# Side-chain substitutions in a nanobody designed against a ferritin-like protein

The target was a ferritin-like diiron domain-containing protein from an Elusimicrobiota bacterium, possibly represented here by a single domain. The site was a helical surface combining nonpolar, polar and charged side chains, and the binder was a 114-residue nanobody (VHH). All structures and binding effects described here were computed, not measured in a laboratory.

Target sequence: MQKSQLIKVLQEILEFEYTDLFVYNAEAELFKKKIKNGENLVKMYKNFAMDELTHADVISQKIISLKGVPRWKYKLIEISKYVHETLKNHIERELQAIRIYTNLLSQIEDREFKITIKGIISNEKDHLIHLTKFYNNLK

Starting nanobody: QVQLVESGGGLVQAEGSLRLSCLVSGDISRYVFMGWYRQAPGKQREFVARISSSGSIIYADSVRGRFTISKDNSKKTLYLQMGSLQPEDTAVYYCRLFSPGFYWGQGTQVTVSS

Predicted structure:
């Protein structure tokens, strides 16, 4: 993959990660003290937002190392007021993130960057497990 | 393969203090991000604090103002100074290095008695 093409792919991933960061934080604020067991949901969403920030920072550092600019486009995202819908949407997005990163992993050559992407994939799979557990345990 | 070894945990009374250390087998200056996470029994692992190679620091809301993260590159050590400890701070504390890689330590137990 050409360097300029890799930078563009990483910038698109950066947009994806920042979207999840903002959505998780907004949902955590929306659901704060508003639902039964809301403390656990809010804590989970805040933890995942911190993970998405970490992923965004890691991807930004890679873009900088390639002498690119870590730019991304703001995108308006509708936030559901229903916990079930937010969990379903996040499960779908975590699956998409895993696919995106798995495809990227197959196209990169740098050993340490491969280790980084594998770490991010593992982290997204952990999110998927916790989101699915929470979704399945809703009454 | 880098190894991370946490130490400094133990039993402490509420309002007490502890200092955790994370000794790294390799050069920590090569990692952009270093951090602490914790896990209470039956809970998911949660973020505590992160320091970058440029010195930028982020804390979880629950620990801001009470905990201080720092590092010493020459000693290959990441630190977490914990003050005003409360029973809800009881957990296994893990250090982490990332960018490059994602690496965890084995953890050190912190128990805060009321």
């Amino acid at each position: 993959m050409q360097k300029s093409q890799l930078i563009k792919v990483l910038q698109e991933i950066l947009e994806f990660e920042y979207t999840d960061l903002f959505v998780y934080n907004a949902e955590a604020e929306l659901f704060k003290k508003k639902i039964k067991n809301g403390e656990n949901l809010v804590k989970m969403y805040k933890n995942f937002a911190m993970d998405e920030l970490t992923h965004a920072d890691v991807i930004s550092q890679k873009i900088i190392s390639l002498k690119g600019v870590p730019r991304w486009k703001y995108k308006l995202i509708e936030i559901s007021k229903y916990v079930h819908e937010t969990l379903k949407n996040h499960i779908e997005r975590e699956l998409q993130a895993i696919r995106i990163y798995t495809n990227l992993l197959s196209q990169i050559e740098d050993r340490e960057f491969k280790i980084t992407i594998k770490g991010i994939i593992s982290n997204e799979k952990d999110h998927l497990i916790h989101l699915t557990k929470f979704y399945n345990n809703l009454k | 393969q880098v190894q991370l070894v946490e130490s400094g945990g133990g039993l402490v009374q509420a309002e007490g203090s502890l200092r955790l250390s994370c000794l790294v087998s390799g050069d920590i200056s090569r990692y952009v991000f270093m951090g602490w996470y914790r896990q209470a029994p039956g809970k998911q692992r949660e973020f505590v604090a992160r320091i970058s190679s440029s010195g930028s620091i982020i804390y979880a809301d629950s620990v801001r103002g009470r905990f201080t993260i720092s590092k010493d590159n020459s000693k290959k050590t990441l630190y977490l100074q914990m003050g005003s400890l409360q029973p809800e701070d009881t957990a296994v504390y893990y250090c982490r290095l990332f960018s490059p890689g994602f690496y965890w330590g084995q953890g050190t137990q912190v128990t805060v008695s009321s």

Residues were numbered sequentially along each chain, without an antibody numbering scheme. Every substitution was made in the binder, and each trial was built on and compared with the baseline, the best design up to that point.

## The CDR loops near Glu112 and Gln61

Trial 1 combined R30K+G101M. In CDR1, Arg30 had formed a salt bridge with target Glu112, while the backbone of Gly101 in CDR3 had hydrogen-bonded to target Thr116. The variant won on predicted affinity and became the baseline. Lys30 lay against Glu112 with a backbone hydrogen bond, and Met101 only grazed target Gly119. The pose shifted, bringing binder Ser29 against Glu112 and binder Tyr31 against target Val58 and Gln61. Binder Val32 and Phe33 left Gln61, and binder Gln44 left target His130. The reseating may explain the gain, which could not be assigned to either substitution alone.

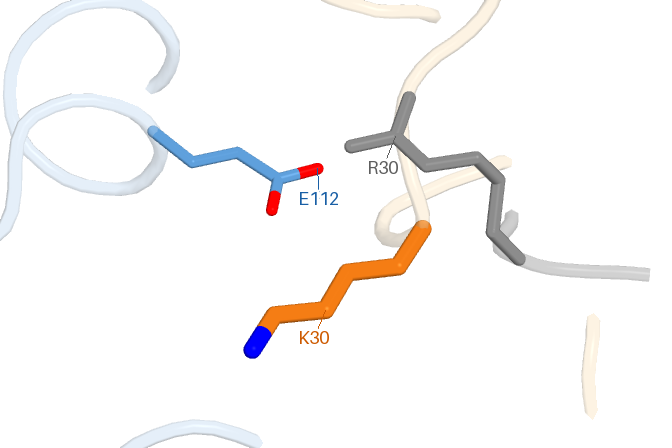
R30K beside target Glu112, with the old side chain in gray, the new one in orange and target residues in blue. Each close-up shows one of several predicted models, with close polar atoms joined by dashes; a bond that most other predictions lack is treated as absent in the text.

Trial 2 introduced S53N in CDR2, where serine had made only glancing contact with target Gln61. The modelled grip on the target was tighter than before, and Asn53 was carried forward. It hydrogen-bonded to Gln61, although binder Arg50 lost contact with target Leu53. The longer amide side chain probably reached a partner that serine was too short to engage well.

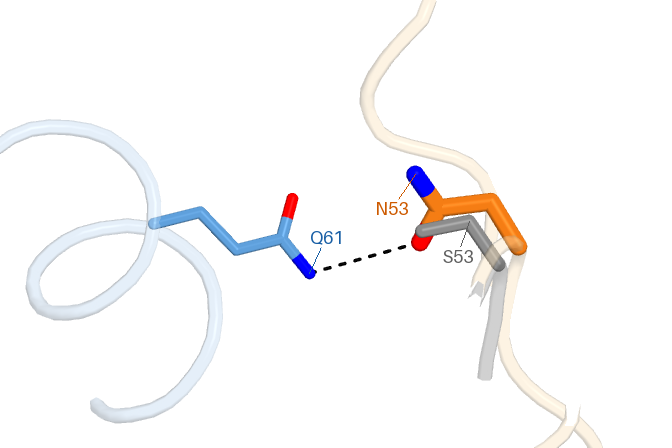
S53N with target Gln61.

## CDR3 near Ile115

Trial 3 tested P100L at a CDR3 proline that had rested against target Ile115. The predicted effect on binding was strongly unfavorable, and proline was retained. The variant could not be placed reliably on the target. Leucine preserves nonpolar character but lacks the ring that restrains the backbone, so loop shape may have mattered more than hydrophobicity.

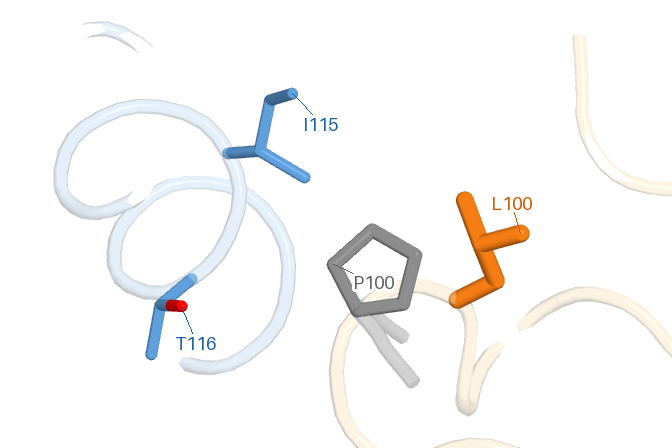
P100L with target Ile115 and Thr116.

Trial 4 replaced the same proline with P100G, removing the side chain that had touched Ile115. With this substitution, the nanobody was predicted to bind far more loosely, and the baseline stood. Gly100 made a backbone-to-backbone hydrogen bond with target Gly119, but binder Asn53 lost its bond to target Gln61. That both a larger and a smaller residue fared poorly suggested a need for proline's compact, rigid ring.

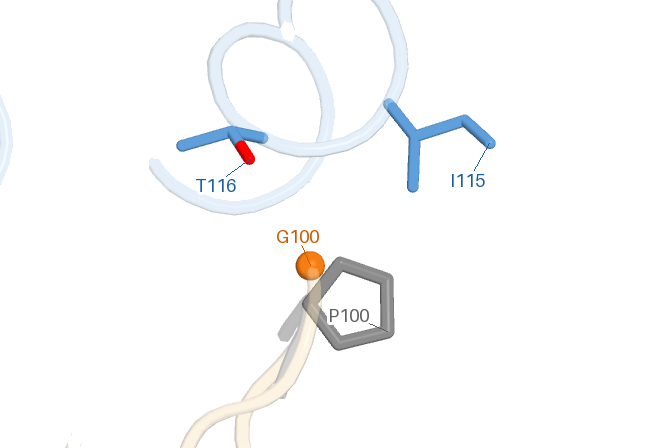
P100G with target Ile115 and Thr116.

## The surface around Thr54 and Val58

Trial 5 combined R50S+F98I. Arg50 in CDR2 had made a hydrogen bond to target Thr54 and a salt bridge to Asp57, and Phe98 in CDR3 had contacted target Thr54, Val58, Thr116 and Ile120. Predicted recognition of the target was much poorer, and neither substitution was kept. The nanobody adopted a different pose, with both Ser50 hydrogen-bonding to and Ile98 touching target Gln96. Removing a charge pair and an aromatic ring together probably destabilized the original arrangement, but their shares were not separable.

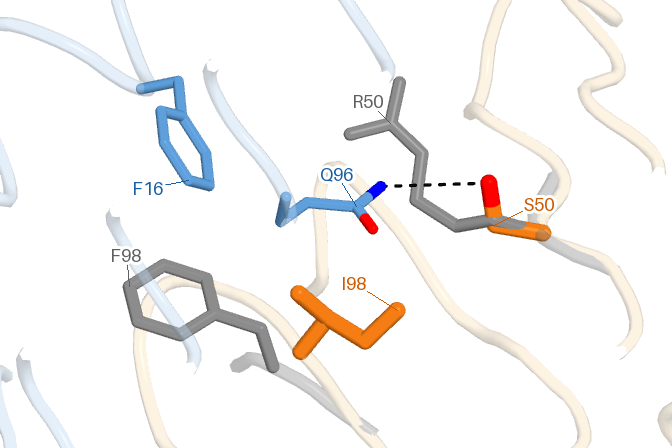
R50S+F98I with target Phe16 and Gln96, the old binder being superposed on the new pose.

Trial 6 made Y31A in CDR1, where tyrosine had lain against target Val58, Gln61, Phe113 and Thr116. The variant beat the baseline on predicted affinity and replaced it. Ala31 had no persistent target contact, and binder Ser29 and Lys30 disengaged from target Glu112. However, binder Val32 now met target Asp57 and Val58, and binder Phe33 met target Met50. Despite its many contacts, the bulky tyrosine may have kept its neighbors from settling against the helix.

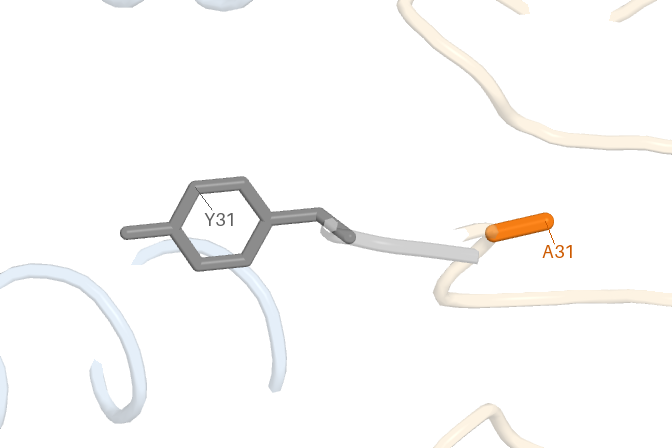
Y31A, with the old binder superposed on the new pose and no target residue near enough to be drawn.

Trial 7 paired I58V+F98E. Ile58 in CDR2 had touched target Met50, and Phe98 had spanned target Thr54, Val58, Thr116 and Ile120. The computed grip was far looser than before, so the pair was discarded. In a different pose, binder Val58 lay against target Ser122, and Glu98 contacted and hydrogen-bonded to Thr116. A carboxylate was probably ill suited to the largely nonpolar patch, although the shortening of residue 58 may also have contributed.

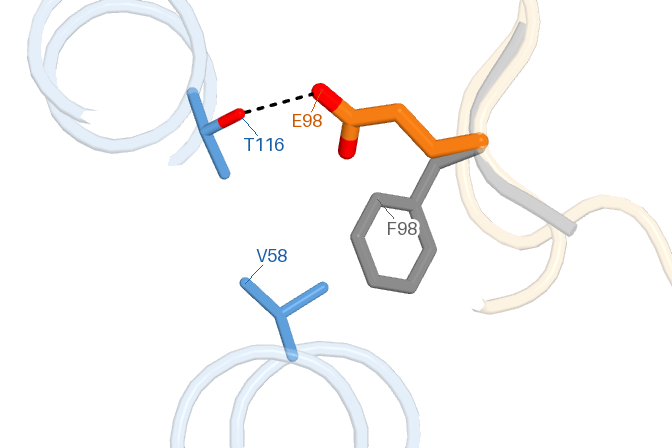
F98E with target Val58 and Thr116, the old binder being superposed on the new pose.

Trial 8 introduced V32F in CDR1, where valine had sat against target Asp57 and Val58. The computed effect on binding was highly unfavorable, and valine stayed. Phe32 touched target Val58 and Thr116. Binder Lys43 gained contact with target Glu39, and binder Arg50 with target Met50 and Thr54. However, binder Phe33, Phe98 and Phe102 lost their contacts with target Met50, Ile120 and Asp51, respectively. The added ring appeared to disturb the seating of the existing aromatics.

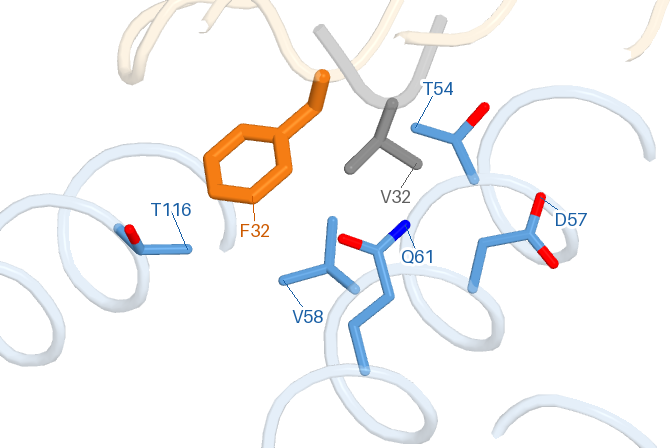
V32F with target Thr54, Asp57, Val58, Gln61 and Thr116.

## The aromatic side chains of CDR3 and CDR1

Trial 9 tested F102H at a CDR3 phenylalanine that had contacted target Asp51, Thr54 and Asn123. The substituted nanobody was expected to bind much more loosely and was set aside. No dependable pose emerged. Although these target residues are polar, the smaller, more polar imidazole may have covered them less effectively than a phenyl ring.

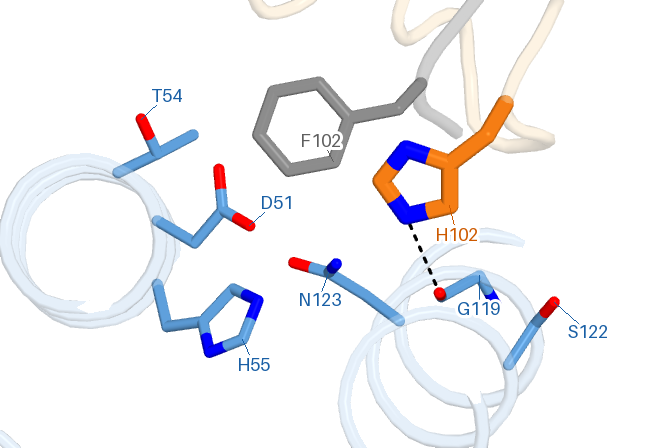
F102H with target Asp51, Thr54, His55, Gly119, Ser122 and Asn123.

Trial 10 made F98L alone, at the ring that had bridged target Thr54, Val58, Thr116 and Ile120. Modelled recognition was far poorer, and Phe98 was retained. The complex could not be modelled with confidence. This trial isolated position 98 and suggested that hydrophobicity was insufficient without the size and flat shape of phenylalanine.

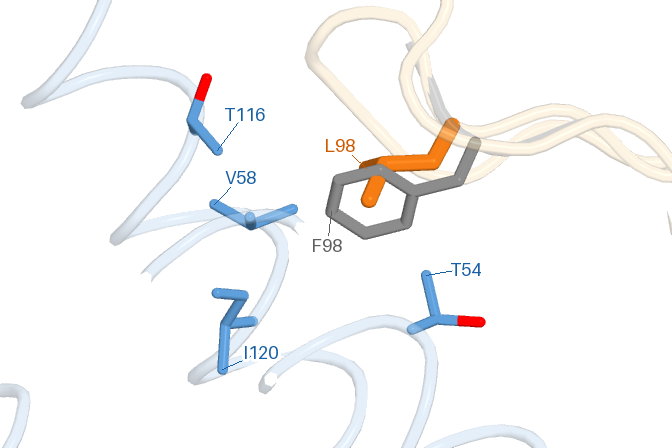
F98L with target Thr54, Val58, Thr116 and Ile120.

Trial 11 introduced F102T in place of the ring lying against target Asp51, Thr54 and Asn123. The variant lost heavily on predicted affinity, leaving the baseline unchanged. Its placement was again uncertain. Threonine offered a hydroxyl to a polar neighborhood, but was probably too short to fill the space.

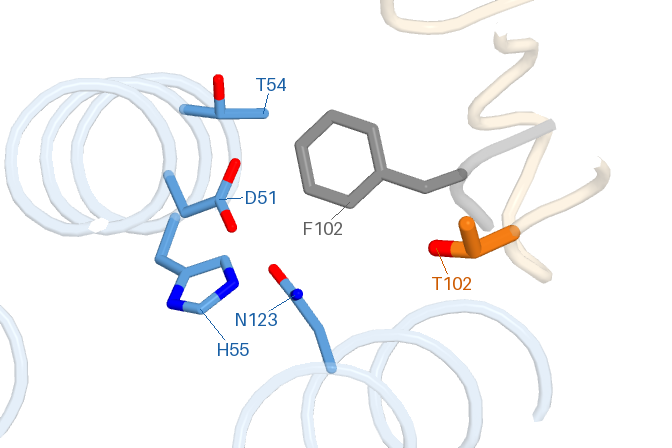
F102T with target Asp51, Thr54, His55 and Asn123.

Trial 12 made F33V in CDR1, where phenylalanine had touched target Met50. The predicted grip was about as tight as before, and the baseline kept Phe33. Val33 contacted target Thr54, and binder Arg50 regained its contact with target Leu53 and its hydrogen bond to Thr54. Meanwhile, binder Phe98 left target Ile120, and binder Asp61 approached the like-charged target Glu29. These gains and losses may have roughly cancelled.

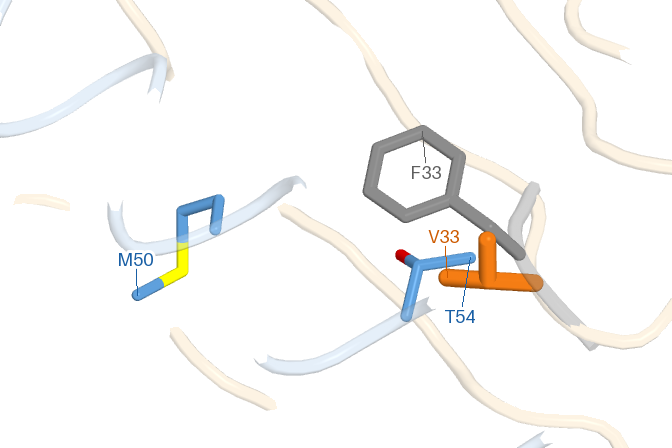
F33V with target Met50 and Thr54.

## Charge pairs and neighboring nonpolar contacts

Trial 13 tested R96W at a CDR3 arginine that had formed a salt bridge with target Asp51. The predicted consequence for binding was severely unfavorable, and arginine was kept. No reliable binding geometry was found. Tryptophan could not replace the positive charge, and its rigid bulk may also have fitted poorly.

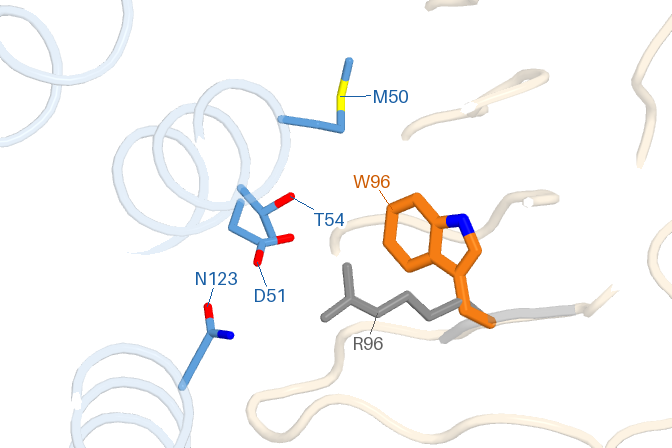
R96W with target Met50, Asp51, Thr54 and Asn123, the variant being superposed on the earlier design's pose.

Trial 14 combined V32Y+R50F. Val32 had contacted target Asp57 and Val58, and Arg50 had paired with Asp57. With both in place, the nanobody was computed to bind far more loosely, and neither was adopted. Tyr32 lay against Val58 and Thr116 and hydrogen-bonded to the latter, Phe50 touched target Met50, and binder Phe98 gained target Gly119. As with V32F, binder Phe33 left Met50 and binder Phe102 left target Asp51. Crowding at position 32 was thus a plausible cause, possibly compounded by the lost salt bridge.

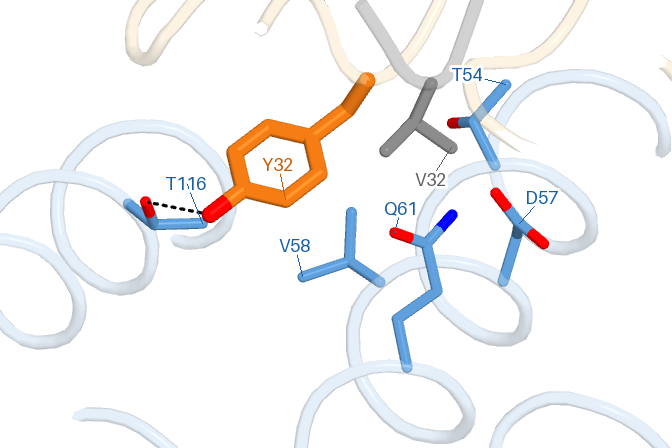
V32Y with target Thr54, Asp57, Val58, Gln61 and Thr116.

Trial 15 paired I58L+F98W. Ile58 had rested against target Met50, and Phe98 against target Thr54, Val58, Thr116 and Ile120. Predicted recognition was much poorer, and the pair was dropped. The variant had no well-defined pose. The indole may have been too large for the patch, but an effect of the altered branching at residue 58 could not be excluded.

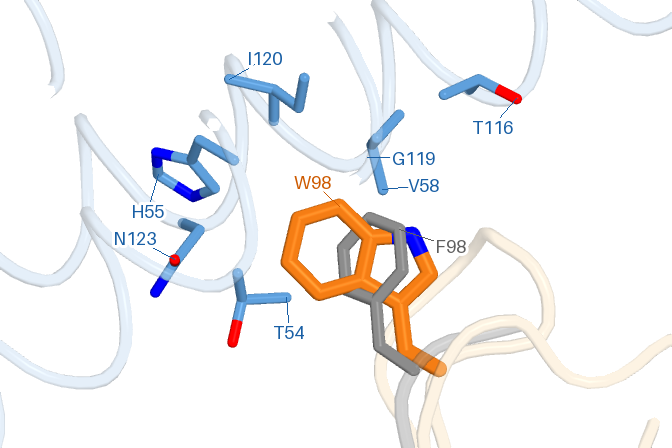
F98W with target Thr54, His55, Val58, Thr116, Gly119, Ile120 and Asn123.

Trial 16 made F102V at the phenylalanine contacting target Asp51, Thr54 and Asn123. The variant fell far below the baseline on predicted affinity and was not kept. It too could not be positioned with confidence. Together with histidine and threonine, valine suggested that this position needed both size and nonpolar character.

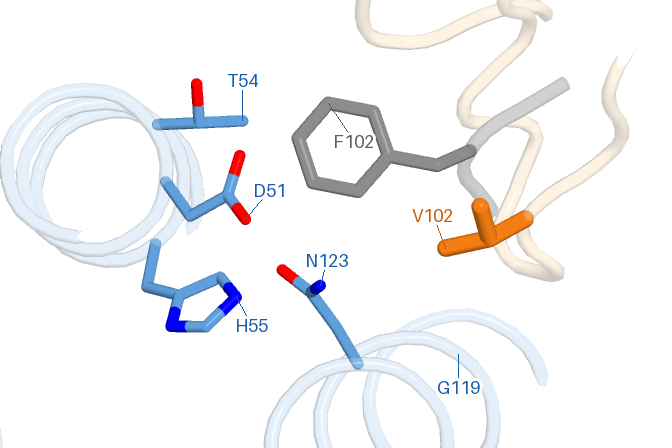
F102V with target Asp51, Thr54, His55, Gly119 and Asn123.

## The complete interface

The best design came from trial 6 and carried R30K+Y31A+S53N+G101M. It was predicted to bind far better than the starting nanobody, with a confidently modelled interface.

Final nanobody: QVQLVESGGGLVQAEGSLRLSCLVSGDISKAVFMGWYRQAPGKQREFVARISNSGSIIYADSVRGRFTISKDNSKKTLYLQMGSLQPEDTAVYYCRLFSPMFYWGQGTQVTVSS

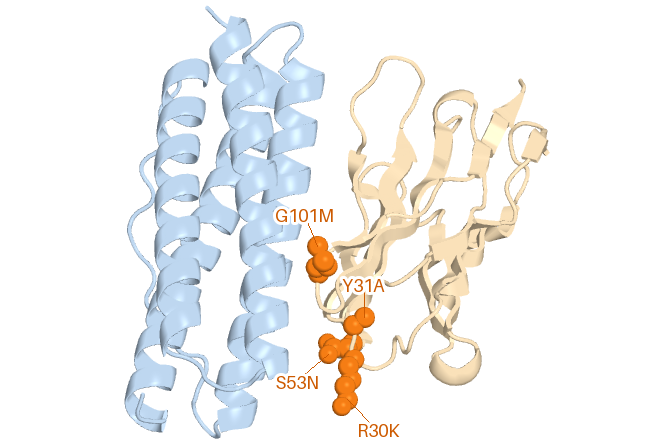
The final complex, with the target in pale blue, the binder in pale orange and the side chains that differed from the start as orange spheres.

The predictions favored a CDR3 with phenylalanine at position 98, over target Thr54, Val58, Thr116 and Ile120, and at position 102, against target Asp51, Thr54 and Asn123. They also favored Pro100 beside target Ile115 and Thr116, and Arg96 opposite target Asp51. In CDR2, they favored an amide at position 53 to reach target Gln61. Binder Arg50 paired with target Asp57 and binder Ile58 covered target Met50, although neither was substituted alone.

In CDR1, the models preferred a small side chain at 31 and a compact one at 32, while 33 accepted phenylalanine or valine. The framework contacts went untested: binder Lys43 and Glu46 paired with target Glu39 and Lys43, respectively, and binder Tyr37, Gln44, Arg45 and Phe47 lined the stretch from target Asn40 to Met50.

The substitutions to avoid, according to the predictions, were those that placed an aromatic ring at 32, shrank Phe98 or Phe102, removed the Pro100 ring, or exchanged the charge of Arg96 for aromatic bulk.